# Reading an antibody interface on a Methanosarcina PKD domain protein

The target, from a PKD domain-containing protein of Methanosarcina: APLTVTFKDNSSGSPTAWNWSFGDGAYSNEKYPKHTYTAPGSYTISLTASNAAGSNTLIKNNYIVVTNA

The starting antibody Fv: VH: QVQLVQSGGEVKKPGASVKVSCKASGYTSDDLEFSWVRQAPGQGLEWMGWIDDMVDLAKYAQKVQGRVSMTIDTHTSTANMELRSLRSDDTAVYYCAKAVYTPRGGLTTPSDYVWGQGTTVTVSS VL: DVVMTQSPLSLPVTLGQPASISCRSSQSLLNSNGNTLLSWFQQRPGQSPRRLIYKASNRASGVPDRFSGSGSGTDFTLKISRVEAEDVGVYYCMQYLQVLLTFGGGTKVEIK

Folding the sequences together gives this model.
């Protein structure tokens, strides 16, 4: 802590909308968000990627681990 | 379904570097998340590190911190692990392992973890 | 870090008899979706680990039905209903709830 992470969506479905949850109460609608974690913890990430045909939510459990130095 | 094929075994001298590749096929997942695990002769499994294409962050085990680099070539769906400044105690079988995420009704979550066939690296003086 | 503890370390078994291997985690392996992210692997002598069980109780493709996994939370069991000669090897549990994968110390199954 703090730890800044850049995320990117690798979805193959040609999404037109994104909703990221970073597990600490923060969100983003960017395709390539940059988010800073300010507290140690193990954070679950979710990404909902959408297009005209529908949406899919990817969950990565305890994905970002932030430690104190 | 998902198959991981690793590069062939190598014999190296102390002080050299080795690069082990791991190509994923048979799964068209958007997720390219890999771990590397090694097993020295007669020993248990030792996690070396983790990398995922979704983030600009790799995480390495303390024992190899500073000597290891992990990358992903998204064009070829290939994970690479390079270990530098080799020592005789780096002799081991090196495995890549890939998290498998399964979509179900609009929700994609982890379901499995599959392994490559292993790459034997022998470091001899 | 999630500590994985396996017992026994060595398990001599008579052919045709059942075998039971225990694995305990230092914290719950249950994720928010209700899946228990624990896997069991078999490593025959000189071979790569072979996936047996994922999500604590699901057999991987091609794994004989004499292998079964059970447990939730922190206590897990791998059972072989009738041990065959080909079942000799070392069995490992692994948690994949966190990216830092951790493994049990292994259980060596051998025919006595």
């Amino acid at each position: 802590a703090p730890l800044t992470v850049t995320f990117k969506d690798n979805s193959s479905g040609s999404p037109t909308a994104w909703n990221w949850s970073f597990g600490d109460g923060a969100y983003s609608n960017e395709k390539y968000p940059k988010h800073t974690y300010t507290a140690p913890g193990s954070y679950t990430i979710s990404l909902t990627a959408s297009n005209a045909a529908g949406s899919n939510t990817l969950i990565k459990n305890n994905y970002i681990v932030v430690t104190n130095a | 379904q998902v198959q991981l094929v690793q590069s062939g075994g190598e014999v190296k001298k102390p002080g050299a570097s080795v690069k082990v590749s791991c190509k994923a096929s048979g799964y068209t997942s958007d997720d390219l998340e890999f771990s590397w695990v090694r097993q020295a002769p007669g020993q248990g499994l030792e996690w070396m590190g983790w990398i995922d294409d979704m983030v600009d962050l790799a995480k390495y085990a303390q024992k190899v911190q500073g000597r290891v680099s992990m990358t992903i070539d998204t064009h070829t769906s290939t994970a690479n692990m390079e270990l530098r400044s080799l020592r005789s105690d780096d002799t081991a079988v090196y495995y890549c392992a890939k998290a498998v995420y399964t979509p179900r009704g609009g929700l994609t979550t982890p379901s499995d973890y599959v392994w490559g066939q292993g790459t034997t690296v022998t470091v001899s003086s | 870090d999630v500590v994985m503890t396996q017992s026994p370390l060595s398990l001599p078994v008579t052919l045709g008899q059942p075998a039971s291997i225990s694995c305990r985690s230092s914290q719950s392996l249950l994720n928010s979706n209700g899946n228990t992210l624990l896997s069991w692997f078999q490593q025959r002598p000189g071979q790569s680990p072979r996936r047996l069980i994922y999500k604590a109780s699901n057999r991987a493709s091609g794994v004989p039905d004499r292998f079964s996994g059970s447990g939730s939370g922190t206590d897990f069991t791998l059972k072989i209903s009738r041990v065959e000669a080909e079942d000799v090897g070392v069995y490992y549990c692994m948690q994949y709830l966190q990216v830092l994968l951790t493994f049990g110390g292994g259980t060596k199954v051998e025919i006595k």

Heavy-chain residues carry the prefix H:, light-chain residues L:, and target residues none. Numbering runs sequentially along each chain, without an antibody numbering scheme.

The site lay mainly on strands, including V5 to K8 and N56 to K60, along with loop residues N10 to S12, N61 and N62. In the starting design, CDR-H2 paired its backbone with T6 and K8, and CDR-H3 with T57 and I59. H:D31, H:E33 and H:D52 formed salt bridges with K60, while the light chain touched N61 and Y63.

However plausible, the structures and binding effects here are computed predictions, not measurements. Each variant was built on and compared with the incumbent, the best design so far.

## 1. H:M54->F, H:L107->I, H:T108->R and H:T109->Q

The variant with these four changes was predicted to bind more strongly than the starting design. It became the incumbent.

H:M54 had rested against W20, L58 and K60. Phenylalanine kept those contacts and the backbone bond to K8, and added F7, I45 and Y63, suggesting that a broad ring filled this largely hydrophobic pocket better. H:R108 and H:Q109 reproduced their predecessors' contacts, while H:I107 kept I59 but left T57. At K60, H:Y101 gained a hydrogen bond and H:D31 lost its salt bridge. No single change could be credited.

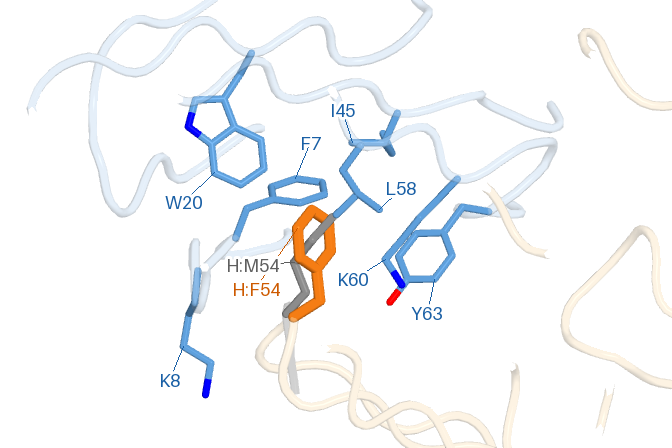
H:M54->F among F7, W20, I45, L58, K60 and Y63, with the old side chain gray, the new one orange and target residues blue. Each close-up shows one of several predicted models, with close polar atoms joined by dashes; the text counts only contacts that most of the models share.

## 2. H:D52->F, H:D53->E, H:F54->V and L:S32->G

Following these changes, the binder was predicted to bind far less tightly, and the incumbent stayed.

No reliable pose emerged, so only the old contacts offered clues. H:D52 had bonded to K60 and Y63, H:D53 to K8 and N10, and L:S32 to N61. Removing a charge, lengthening its neighbour and shrinking the pocket residue probably disturbed too much of CDR-H2 at once.

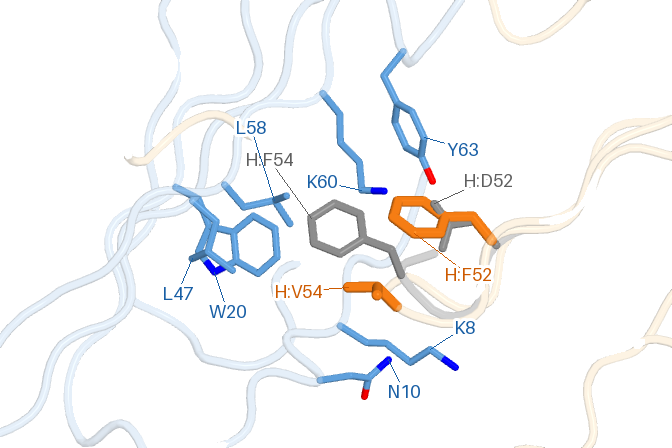
H:F54->V and H:D52->F laid onto the earlier design's pose, with K8, N10, W20, L47, L58, K60 and Y63.

## 3. H:D52->E and L:V99->A

When introduced together, H:D52->E and L:V99->A severely impaired predicted binding and were discarded.

Both original residues had touched Y63, and the variant could not be placed with confidence. Glutamate keeps the charge but is one carbon longer, which may have spoiled the joint fit to K60 and Y63. Alanine also offered less surface to the tyrosine ring.

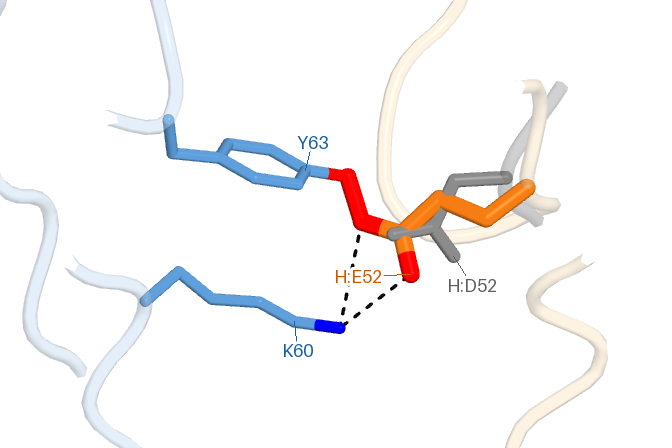
H:D52->E beside K60 and Y63.

## 4. H:A99->R and L:L100->Q

Once the binder took on H:A99->R and L:L100->Q, its predicted engagement with the target was enhanced. Both were carried forward.

Neither position, in CDR-H3 and CDR-L3 respectively, touched the target consistently before or after. Elsewhere, H:F54 reached L47, H:I107 regained T57 and H:P110 met N61. The loops may have settled differently, but no direct contact explained the gain.

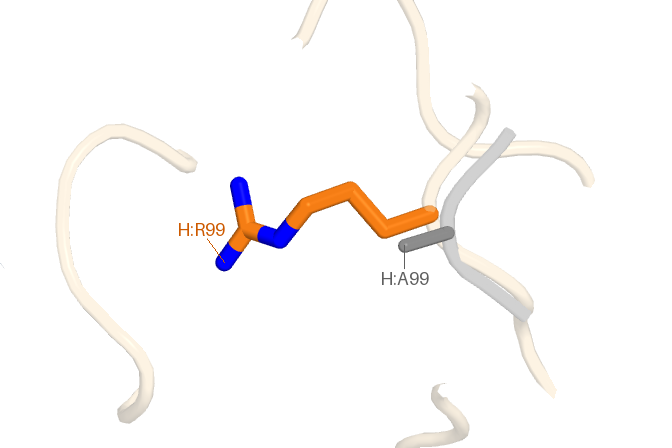
H:A99->R, with no target residue close enough to be drawn.

## 5. H:D52->N, H:G106->S, H:P110->R and L:L97->E

This variant was expected to bind less tightly than the incumbent, and it was set aside.

Asparagine, nearly aspartate's shape but neutral, kept the Y63 contacts and lost the K60 salt bridge. H:S106 preserved the backbone pairing with T57, while H:R110 and L:E97 added hydrogen bonds to the N61 backbone and N62. H:F54 lost F7 and L47. New bonds at the rim apparently did not repay the central losses.

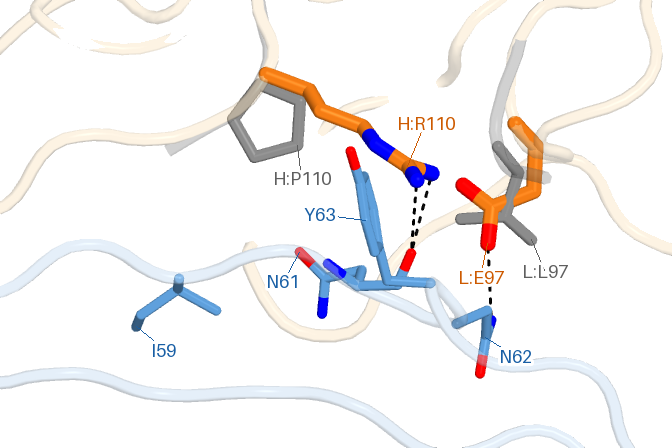
H:P110->R and L:L97->E near I59, N61, N62 and Y63.

## 6. H:E33->Y and H:D53->V

The variant carrying H:E33->Y and H:D53->V was predicted to bind far more weakly, so the incumbent remained.

Its pose was too uncertain to read. H:E33 had paired with K60, and H:D53 with K8 while also bonding to N10. Neither replacement can balance a lysine's charge, so giving up two salt bridges was a likely cause.

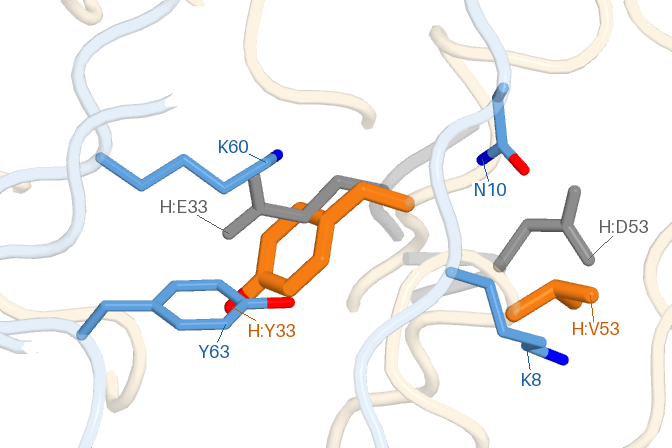
H:D53->V and H:E33->Y laid onto the earlier design's pose, with K8, N10, K60 and Y63.

## 7. H:D30->W, H:P110->V, L:L97->A and L:V99->F

Following these four changes, the binder was expected to hold the target less tightly. None was kept.

In CDR-H1, tryptophan lay against N10, S11 and L58 but lacked aspartate's hydrogen bond to the S12 backbone. H:V110 left N61, L:A97 only grazed N61 and N62, and L:F99 touched V65 instead of Y63. The added bulk seemed a poor trade for these contacts.

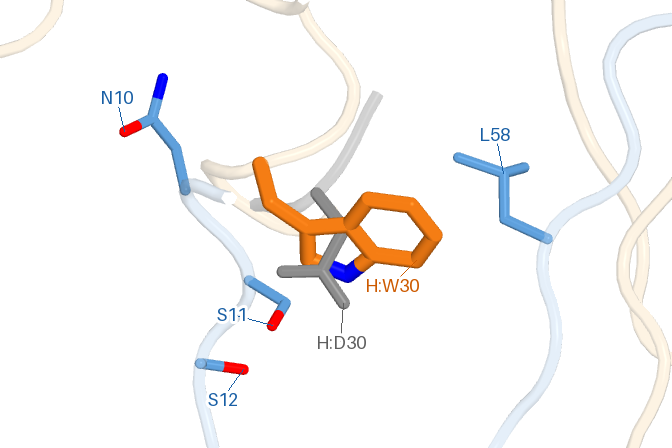
H:D30->W near N10, S11, S12 and L58.

## 8. L:S32->R and L:L97->Y

When introduced into the binder, L:S32->R and L:L97->Y left predicted binding about the same, and the incumbent stood.

Tyrosine covered both N61 and N62 and hydrogen-bonded to N62, where leucine had simply leaned on N62. Arginine gave up serine's bond to N61, and H:P110 also lost that residue. Either the effects cancelled or this polar edge mattered little.

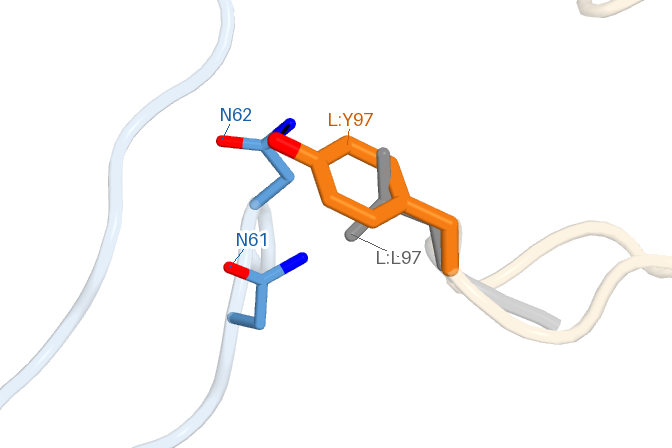
L:L97->Y beside N61 and N62.

## 9. H:D52->L, H:F54->M, H:G106->R and L:N31->K

With these changes in the binder, its modelled engagement with the target was badly impaired. They were dropped.

Leucine still touched Y63 but could form neither of aspartate's polar bonds. Methionine lost I45, L47 and L58 in the pocket, and L:K31 lost asparagine's hydrogen bond to N61. H:R106 gained a bond to the S55 backbone, though H:D56 lost its backbone pairing with T6. Weakening both the K60 pairing and the pocket plausibly dominated.

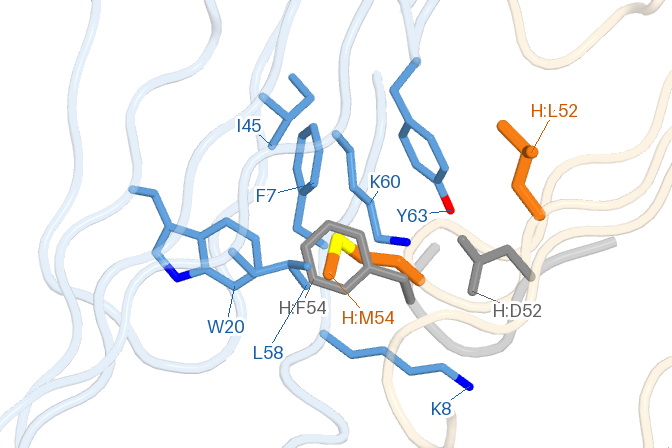
H:F54->M and H:D52->L among F7, W20, I45, L58, K60 and Y63.

## 10. H:D52->E and L:S32->D

The variant with H:D52->E and L:S32->D was expected to bind far less tightly than the incumbent, which was retained.

Again there was no trustworthy pose. L:S32 had bonded to N61, but variant 8 had lost that bond without a net penalty. Glutamate at H:52 had now fared badly with two different partners, suggesting that reach mattered there as well as charge.

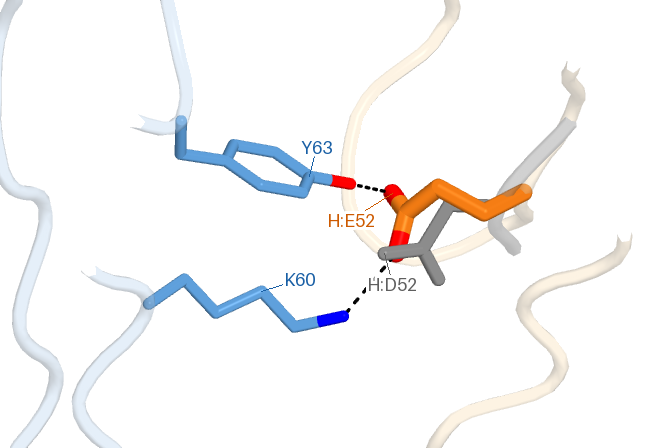
H:D52->E with K60 and Y63.

## 11. H:D52->S, H:K59->D, L:S32->E and L:N33->G

This variant was predicted to show much weaker binding, and it was not carried forward.

Serine kept a hydrogen bond to Y63 but lost the packing against it and the K60 salt bridge. H:D31 regained its bridge to K60, apparently an inadequate substitute. L:E32 no longer bonded to N61, while H:59 and L:33 had little or no target contact in either form. H:F54 also slipped from L47, and H:R108 lost its bond to N56.

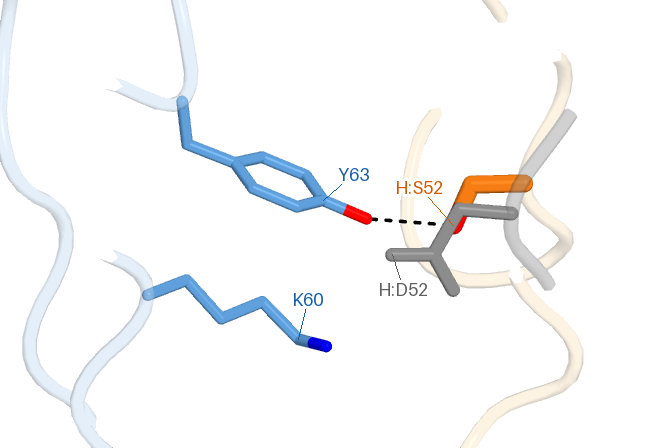
H:D52->S beside K60 and Y63.

## 12. H:P110->A and L:T36->N

Following H:P110->A and L:T36->N, the binder was predicted to bind more tightly and became the incumbent.

Proline had rested on N61, whereas alanine only brushed I59, and H:I107 lost T57. Position L:36, in CDR-L1, made no lasting target contact either way. The contacts did not explain the improvement. A shift in loop shape was possible, but neither change was tried alone.

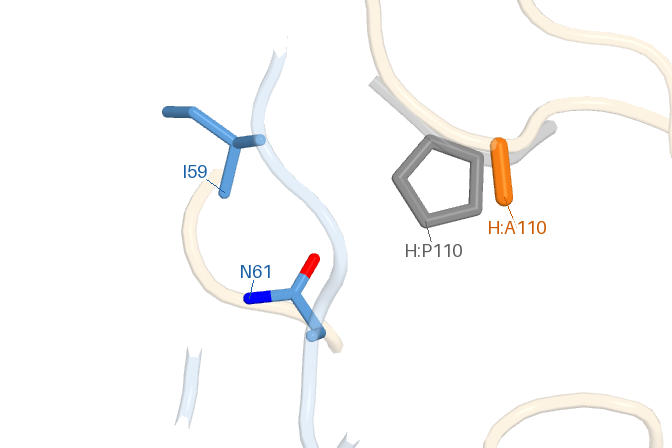
H:P110->A near I59 and N61.

## 13. H:F54->I, H:D56->S, L:N31->F and L:L97->I

When introduced together, these changes sharply reduced predicted binding and were rejected.

Isoleucine at H:54 kept the K8 backbone bond and touched K60 and Y63, but lost F7, W20, I45, L47 and L58. Hydrophobicity alone seemed insufficient, since a short, branched side chain lacks the ring's reach. H:S56 lost one hydrogen bond to T6. L:F31 and L:I97 made much the same contacts as before, though L:S32 lost its bond to N61.

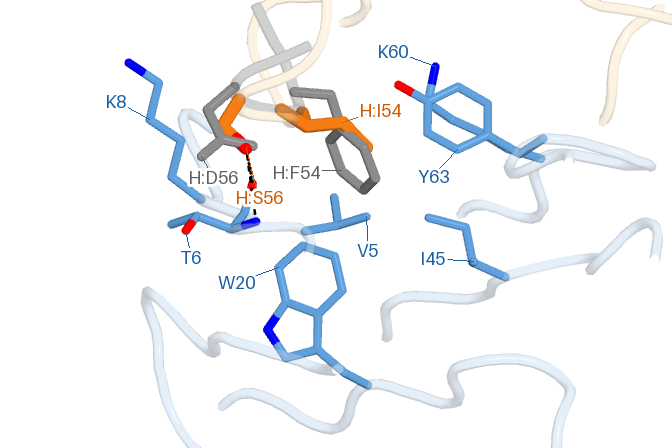
H:F54->I and H:D56->S with T6, K8, W20, I45, K60 and Y63.

## 14. H:D56->L and H:L57->F

When the binder took on H:D56->L and H:L57->F, its predicted engagement was roughly preserved. With no clear gain, the incumbent stayed.

Leucine lost aspartate's side-chain hydrogen bonds to T6 but kept the backbone pairing and added contact with K8. H:F57 extended from V5 to I64. Extra nonpolar contact may have offset the lost bonds, or the backbone pairing may have been what counted.

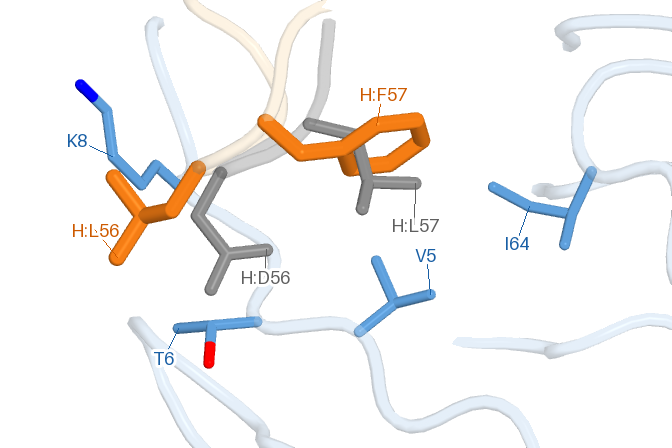
H:D56->L and H:L57->F beside V5, T6, K8 and I64.

## 15. H:D52->F and H:D56->T

The variant with H:D52->F and H:D56->T was expected to bind far less tightly than the incumbent, and it was discarded.

No dependable pose was found. Because H:56, facing T6, had just tolerated leucine, suspicion fell mainly on H:52, where a bulky neutral ring could replace neither the salt bridge to K60 nor the hydrogen bond to Y63.

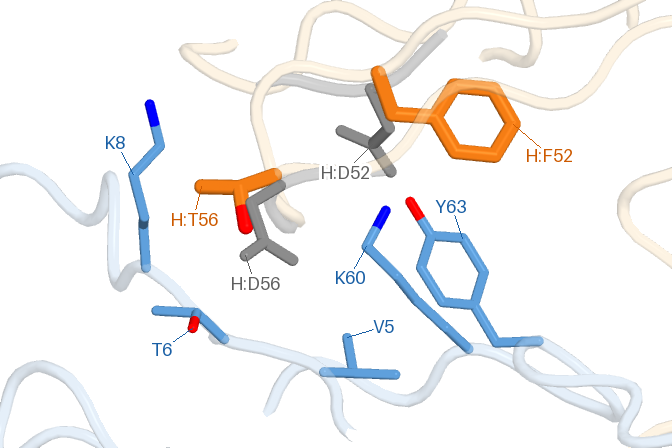
H:D52->F and H:D56->T with V5, T6, K8, K60 and Y63.

## The final design and what the target wants

The best design was variant 12, which also carried the changes from variants 1 and 4. It was predicted to bind far better than the start, with a confidently modelled interface.

Its sequence: VH: QVQLVQSGGEVKKPGASVKVSCKASGYTSDDLEFSWVRQAPGQGLEWMGWIDDFVDLAKYAQKVQGRVSMTIDTHTSTANMELRSLRSDDTAVYYCAKRVYTPRGGIRQASDYVWGQGTTVTVSS VL: DVVMTQSPLSLPVTLGQPASISCRSSQSLLNSNGNNLLSWFQQRPGQSPRRLIYKASNRASGVPDRFSGSGSGTDFTLKISRVEAEDVGVYYCMQYLQVQLTFGGGTKVEIK

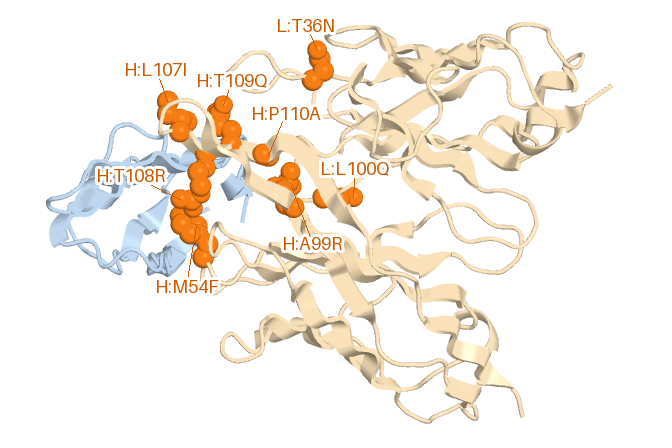
The whole final complex, with the target pale blue, the binder pale orange and the side chains that differ from the start as orange spheres.

The predictions favored an interface centred on CDR-H2. Position H:52 called for aspartate, short and charged, bonding to both K60 and Y63. Every variant replacing it lost ground, although each carried other changes too. Position H:54 was best served by phenylalanine, reaching F7, W20, I45, L47 and L58. Acids at H:33 and H:53 complemented K60 and K8, and H:D30 suited the polar loop at S12.

Around that centre, the favored designs kept backbone pairing from H:54 and H:56 to K8 and T6, and from H:106 and H:108 to T57 and I59. They also kept nonpolar contact with Y63 through H:W50, H:V55 and L:V99. Side chains at H:56, H:57, L:32 and L:97 appeared more negotiable, and positions with little target contact were worth exploring. The predictions argued against neutralizing the acids at H:33, H:52 and H:53, lengthening H:52, shrinking H:54, or counting on new bonds at the rim to make up for such losses.